Shaping an antibody against a molybdenum cofactor carrier

The starting design is an antibody Fv modelled against a helical face and neighbouring loop of an actinomycete molybdenum cofactor carrier. Every structure and binding outcome here is computed, not measured.

Target: MRRIHRVVSGGQSGADRAGLDAAVAAGVEYGGWCPAGGWAEDYPCAPGLLADYPGLREAPGSDPSLRTYLNVRDSHATLIIGDQGVRHGNWCSPGTDLTIRTAGALGRPLLRDSGDPAEVERWLSGLGYQLTLNVAGPRESEQPGLYERARVVLGALLGHS

Starting design: VH: EVQLVESGGGLVQPGRSLRLSCAASGFTFSDYAMHWARQVPGKGLEWVSGIEPDGDGTEYADSVKGRFAMSRDNAKNSLYLEMNSLRTEDTALYYCAKDLGGGGGTYAFVMDVWGQGTTVTVSS VL: DIQMTQSPSSLSASVGDRVTITCRASQSILTLLSWYQQKPGKAPKLLINSASTLQSGVPPWFSGSGSGTDFTLTISSLQPEDFATYYCQQLAKDPLTFGQGTKVEIK

Backbone model:
Amino acid sequence: MRRIHRVVSGGQSGADRAGLDAAVAAGVEYGGWCPAGGWAEDYPCAPGLLADYPGLREAPGSDPSLRTYLNVRDSHATLIIGDQGVRHGNWCSPGTDLTIRTAGALGRPLLRDSGDPAEVERWLSGLGYQLTLNVAGPRESEQPGLYERARVVLGALLGHS
Amino acid sequence: EVQLVESGGGLVQPGRSLRLSCAASGFTFSDYAMHWARQVPGKGLEWVSGIEPDGDGTEYADSVKGRFAMSRDNAKNSLYLEMNSLRTEDTALYYCAKDLGGGGGTYAFVMDVWGQGTTVTVSS
Amino acid sequence: DIQMTQSPSSLSASVGDRVTITCRASQSILTLLSWYQQKPGKAPKLLINSASTLQSGVPPWFSGSGSGTDFTLTISSLQPEDFATYYCQQLAKDPLTFGQGTKVEIK
């Protein structure tokens, strides 16, 4: 029985995409809400993400904030990968800020990843098994190299169950 | 029984400084974000500032930004508000408040337990 | 900054009445809104988080609803202990902001 049963994300470049791709590579179910039309910065035209990630579901609108909210709501826990914080002025991406606030408001566990997979595993061990994990973070364009960093973290995490 | 006890209020002249303190008990202080809020008598509530559980991040209402500095000492279970360049508009009852939290140090941006407040009066 | 506008500013009601208080945000805050009750001389008490989630110990005749910009606090059958001032607060964006309050008075 796996600790993480399912990975969800918005499908955006960077951490979101790494979550989906890491789940596929590990044989873990993926899903999540994407914007209507399947938009991401590297999928500008419909059907967008859905052409390559048919397991995603379109939110009832194209505003990325809506799918960000829904992915926190419809998961047991949220992992943020990237160097962002809520209270450090405007350096935090708007999507990451909303993720943090939504998790707090809904009482969902949330961890901002430090780059240490052992920290993530310790955190998840307190939450149980068969978890749906929401993966969030900045876009690849906001933090170049984030996709590969997230793949390293998530590869280590999903290889342990 | 979470308890928050504010102190340090008083009468002060405009342009002067004052330091408020809040003593926390009944919970693991370092696990929770904390807030200051204020209320002018007969008027509504105003959020003043918030601070992350580890003290690394702070944010302030526009009306006090640059004049007030919030800090915490997790070893002493204490929260502080340094109020500089005080104005008559800063006259209020100041509350210390605990963030609701989401467990594990998450920040909910909602205040579930409030102290009784300490009064600051700024007048010449 | 996100402005929160409450309506009405005050109201008079009798025990047993259904009371409805509204809160409007200047921009969408999804469901990221809380409600507080404040009795004279007391600190505020959190009633509802995330638009509709009742906090532990809050009586079941309180309910909250809404999303986007329009939110409602409903007291389905007003009790003597419910005469107070009620505030909404958005939690979507810093600075956190409150509505101006709604005073519920005995008729």

Numbering is sequential along each chain. Binder residues are marked VH or VL, and unmarked residues are the target's. VH CDR2 meets Arg87, His88 and Arg112, while both CDR3 loops converge on Arg101. VL CDR1 rests against Tyr69 and Leu98.

1. Q: VH Glu52 contacts Arg87 and pairs with Arg112, VH Gly57 grazes Arg87 and His88, and VH Phe109 rests on Arg101. Is a variant with VH p.Glu52Gln, p.Gly57Leu and p.Phe109Leu predicted to bind worse? A: Yes, far worse, the model predicts. No reliable pose emerges. Lost charge or a crowded CDR2 could be responsible, but the edits cannot be separated.

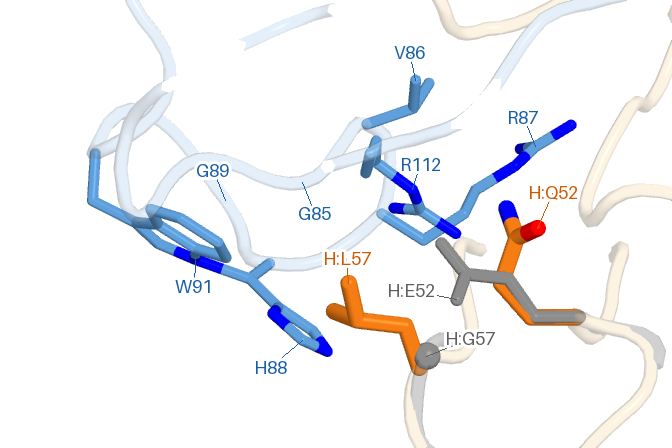
VH p.Glu52Gln and p.Gly57Leu overlaid on the earlier pose near Arg87, His88 and Arg112, with old side chains gray, new ones orange and target residues blue. Each close-up shows one of several predicted models, with close polar atoms joined by dashes; the text follows the consensus of the predictions, so the two can differ.

2. Q: VH Phe109 and the backbones of VL Leu91 and Ala92 all meet Arg101, and VL Leu91 also touches Ala105. Should we worry about VH p.Phe109Leu with VL p.Leu91Pro and p.Ala92Pro? A: No, predicted binding hardly changes. The pose shifts, VL Pro91 loses the hydrogen bond, and VH Tyr107 gains Asp97 and Ile100. Gains plausibly offset losses.

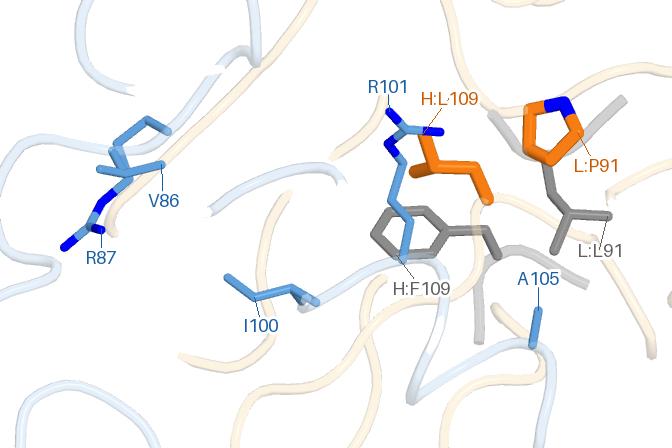
VH p.Phe109Leu and VL p.Leu91Pro near Arg101 and Ala105.

3. Q: VH Gly57 skims Arg87 and His88, and VH Ala108 sits against Gly104. Is weaker binding predicted for VH p.Gly57Ser with p.Ala108Val? A: Yes, much weaker binding is predicted, with no dependable pose. The loop may need glycine's flexibility, or valine may be too bulky against the helix.

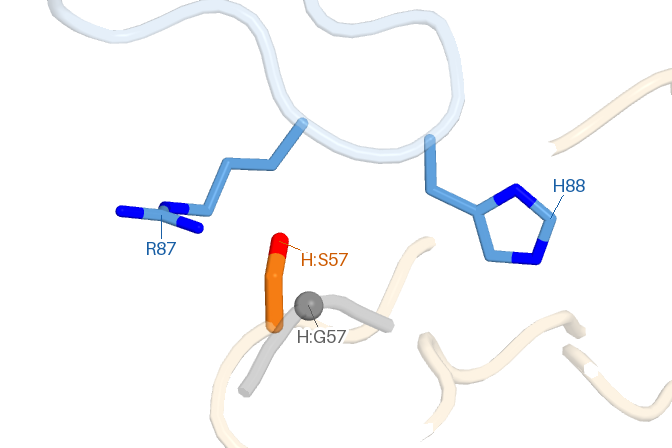
VH p.Gly57Ser beside Arg87 and His88.

4. Q: VL Ala92 hydrogen-bonds to Arg101 through its backbone. Should VL p.Ala92Ile be considered a gain-of-binding edit? A: Yes, a gain is predicted, and this becomes the running best. Isoleucine only brushes Leu98 and Arg101, but the pose shifts, bringing VH Glu52, Glu59 and Tyr107 onto Trp91. The benefit probably comes from this reseating around the large aromatic ring.

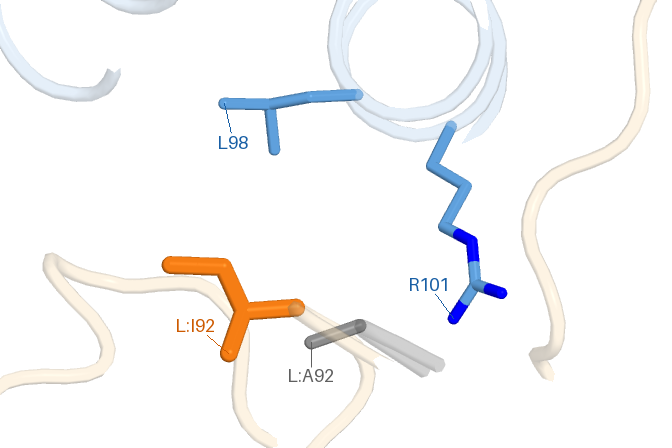
VL p.Ala92Ile beside Leu98 and Arg101.

5. Q: VH Gly50 grazes Trp91, VH Tyr107 contacts Trp91, Asp97, Ile100 and Arg101, and VH Ala108 lies on Gly104 and Ala105. Is a variant with VH p.Gly50Trp, p.Tyr107Trp and p.Ala108Glu expected to bind worse? A: Yes, far worse in the model, which finds no convincing pose. All three add bulk, likely overfilling the interface, and tryptophan lacks tyrosine's hydrogen-bonding hydroxyl.

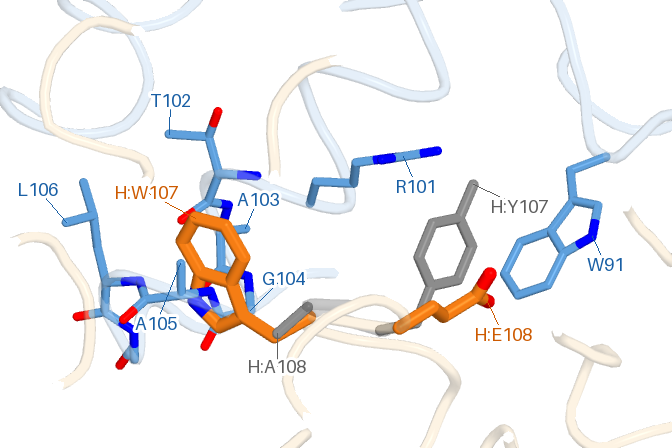
VH p.Tyr107Trp and p.Ala108Glu overlaid on the earlier pose near Trp91, Arg101, Gly104 and Ala105.

6. Q: VL Leu91 holds Arg101 through its backbone. Might VL p.Leu91Ile wreck binding? A: No, it is predicted to leave binding about where it is. The hydrogen bond survives, presumably because it doesn't involve the side chain.

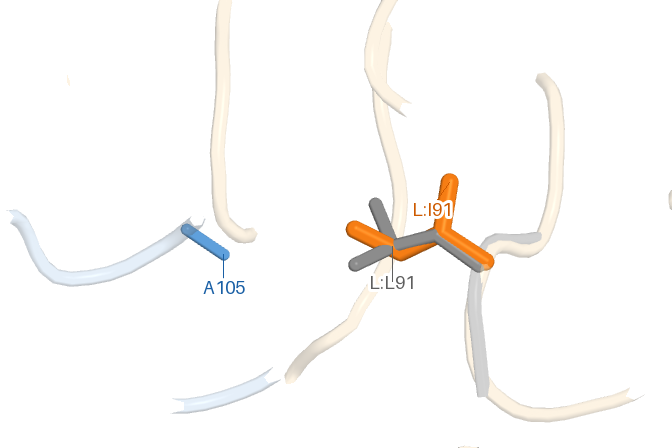
VL p.Leu91Ile near Ala105.

7. Q: VL Leu91 hydrogen-bonds to Arg101, and VL Asp94 forms a salt bridge with it. Would one expect VL p.Leu91Phe with p.Asp94Asn to trail the running best? A: No, better binding is expected, and both edits carry forward. Phenylalanine keeps the backbone bond and reaches Ala105, while asparagine holds Arg101 with a neutral hydrogen bond. The added packing may help, though neither edit is tested alone.

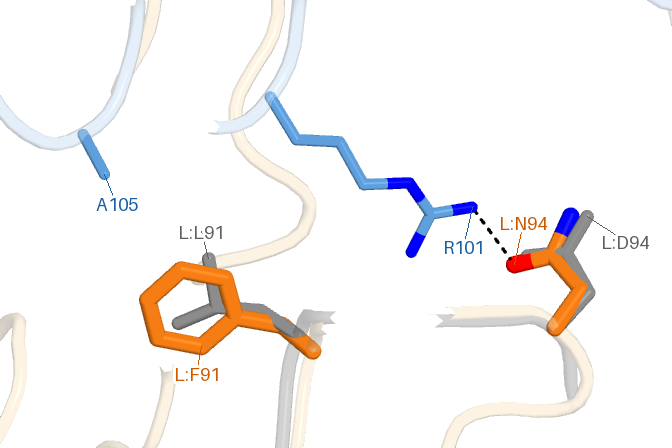
VL p.Leu91Phe and p.Asp94Asn with Arg101 and Ala105.

8. Q: VH Phe109 nestles against Trp91 and Arg101. Does VH p.Phe109Glu count as a gain? A: No, predicted binding is neutral. Glutamate still lies against Arg101 but leaves Trp91, and VH Glu52 loses its salt bridge to Arg87. An aromatic ring seems dispensable here.

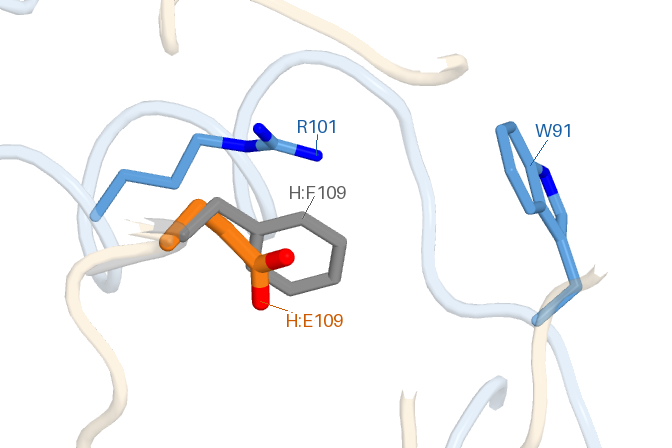
VH p.Phe109Glu with Trp91 and Arg101.

9. Q: VH Asp54 has no stable contact, VH Thr58 skims Gly89 and Trp91, and VL Asn49 hydrogen-bonds to Ala105's backbone. Is a variant combining VH p.Asp54Val and p.Thr58Arg with VL p.Asn49Ser predicted to bind worse? A: Yes, worse, by prediction. The shorter serine loses that bond, and the salt bridge from VH Glu52 to Arg112 disappears. A less acidic CDR2 may also suit the target's arginines poorly.

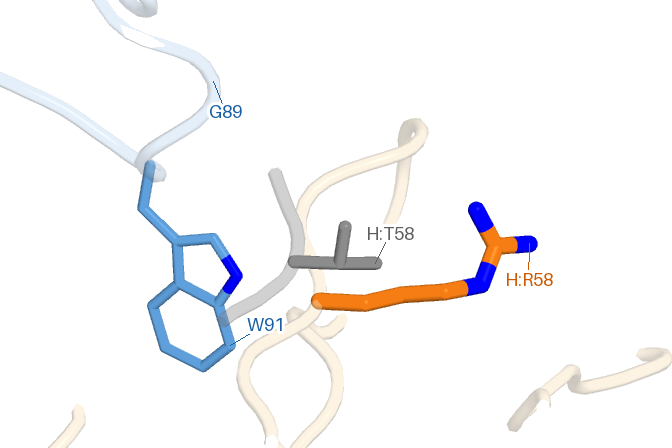
VH p.Thr58Arg near Gly89 and Trp91.

10. Q: VH Thr106 touches Leu110, and VH Phe109 touches Trp91 and Arg101. Should VH p.Thr106Ala with p.Phe109Ile worry us? A: Yes, binding is predicted to worsen. Both new residues keep the same partners, so the contacts don't explain the drop.

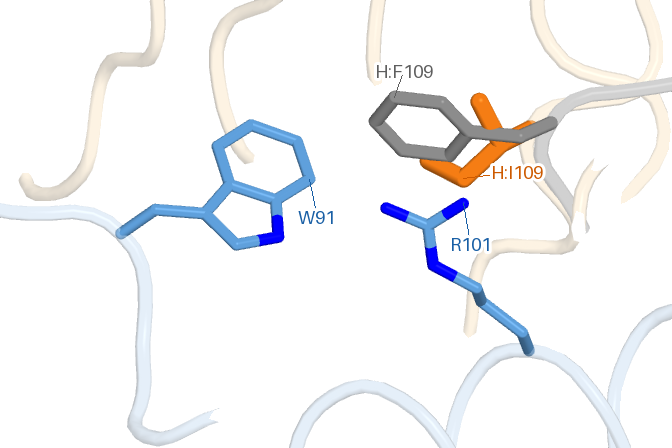
VH p.Phe109Ile with Trp91 and Arg101.

11. Q: VH Gly50 scarcely reaches Trp91, VH Phe109 lies on Trp91 and Arg101, and VL Thr31 hydrogen-bonds to Tyr69. Is weaker binding expected from VH p.Gly50Ala and p.Phe109Met with VL p.Thr31Asp? A: No, better binding is predicted, and all three join the running best. Alanine's methyl meets Trp91, methionine keeps both partners, and aspartate adds packing to the Tyr69 bond. VH Tyr107 gains a backbone bond with Arg101. A snugger fit seems likely, though no single edit can take credit.

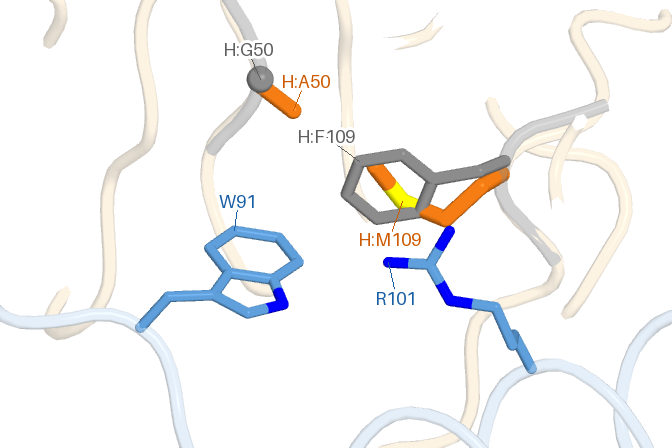
VH p.Phe109Met and p.Gly50Ala with Trp91 and Arg101.

12. Q: VL Asp31 leans on Tyr69 and hydrogen-bonds to it. Is VL p.Asp31Met a gain-of-binding variant? A: No, it is computed to be neutral. Methionine gives up the bond and only grazes Tyr69, but VL Leu30 picks up Ser65, perhaps compensating.

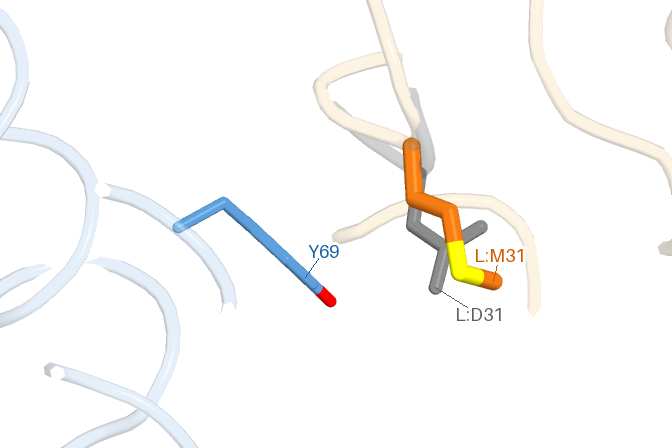
VL p.Asp31Met beside Tyr69.

13. Q: Is VL p.Asp31Glu, which lengthens that same partner of Tyr69, expected to bind worse? A: No, about equally, the model says. The hydrogen bond stays while the packing goes, suggesting a tolerant position.

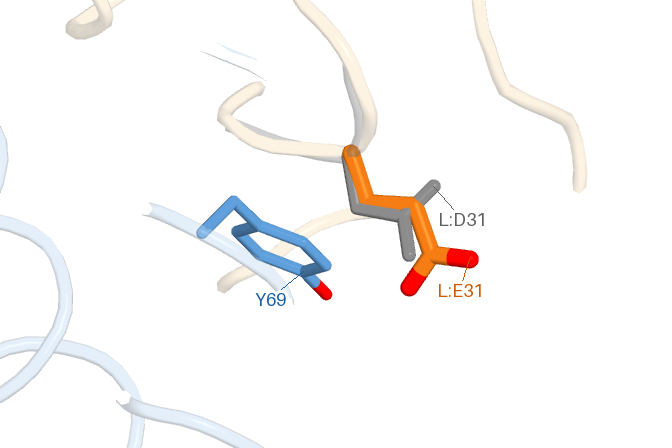
VL p.Asp31Glu beside Tyr69.

14. Q: VH Glu52 pairs with Arg87 and Arg112 and rests on Trp91, while VL Leu96 brushes Arg101. Should we fear VH p.Glu52Gln with VL p.Leu96Trp? A: Yes, binding is predicted to weaken. Glutamine keeps Trp91 but loses both salt bridges, and VH Asp56 lets go of Arg87. Tryptophan settles on Arg101, yet VL Asn94 loses its bond there. The missing charge is a plausible cause, though it is not isolated.

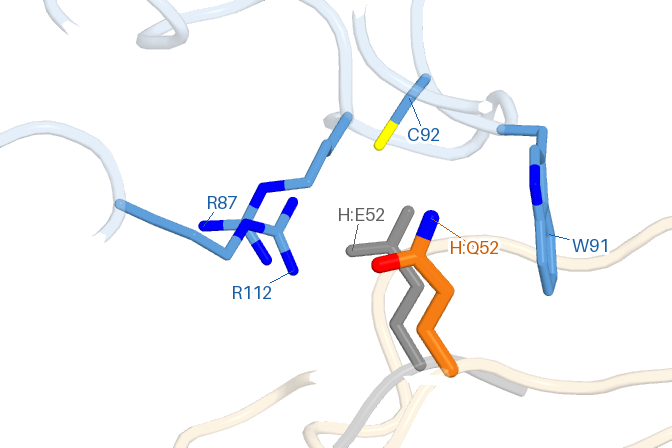
VH p.Glu52Gln among Arg87, Trp91 and Arg112.

The best design overall is variant 11, carrying VH p.Gly50Ala and p.Phe109Met with VL p.Thr31Asp, p.Leu91Phe, p.Ala92Ile and p.Asp94Asn. It is predicted to bind far better than the start, with a confidently modelled interface.

Final design: VH: EVQLVESGGGLVQPGRSLRLSCAASGFTFSDYAMHWARQVPGKGLEWVSAIEPDGDGTEYADSVKGRFAMSRDNAKNSLYLEMNSLRTEDTALYYCAKDLGGGGGTYAMVMDVWGQGTTVTVSS VL: DIQMTQSPSSLSASVGDRVTITCRASQSILDLLSWYQQKPGKAPKLLINSASTLQSGVPPWFSGSGSGTDFTLTISSLQPEDFATYYCQQFIKNPLTFGQGTKVEIK

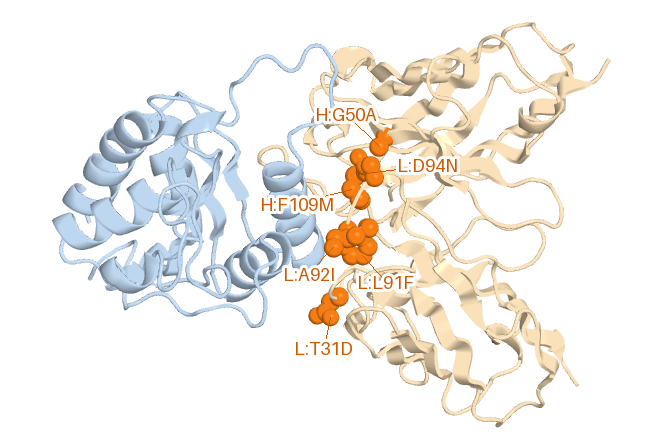
The final complex, target pale blue and binder pale orange, with changed side chains as orange spheres.

So what does this target want? The predictions favor acidic residues at VH 52, 54 and 56, facing Arg87 and Arg112. They favor close packing around Trp91 from a small VH Ala50, a flexible VH Met109 and VH Tyr107, which also bonds to Asp97 and Arg101. On the helix, VL Phe91 and Asn94 hold Arg101, and VL Asn49 bonds to Ala105. Isoleucine at VL 92 appears to help by reseating the binder, while VL 31 accepts acidic or hydrophobic side chains beside Tyr69.

The predictions argue against stripping negative charge from VH CDR2, replacing VH Gly57, enlarging VH Ala108, or putting tryptophan at VH 50 or 107. Each warning comes from combined edits, so the individual culprits remain uncertain.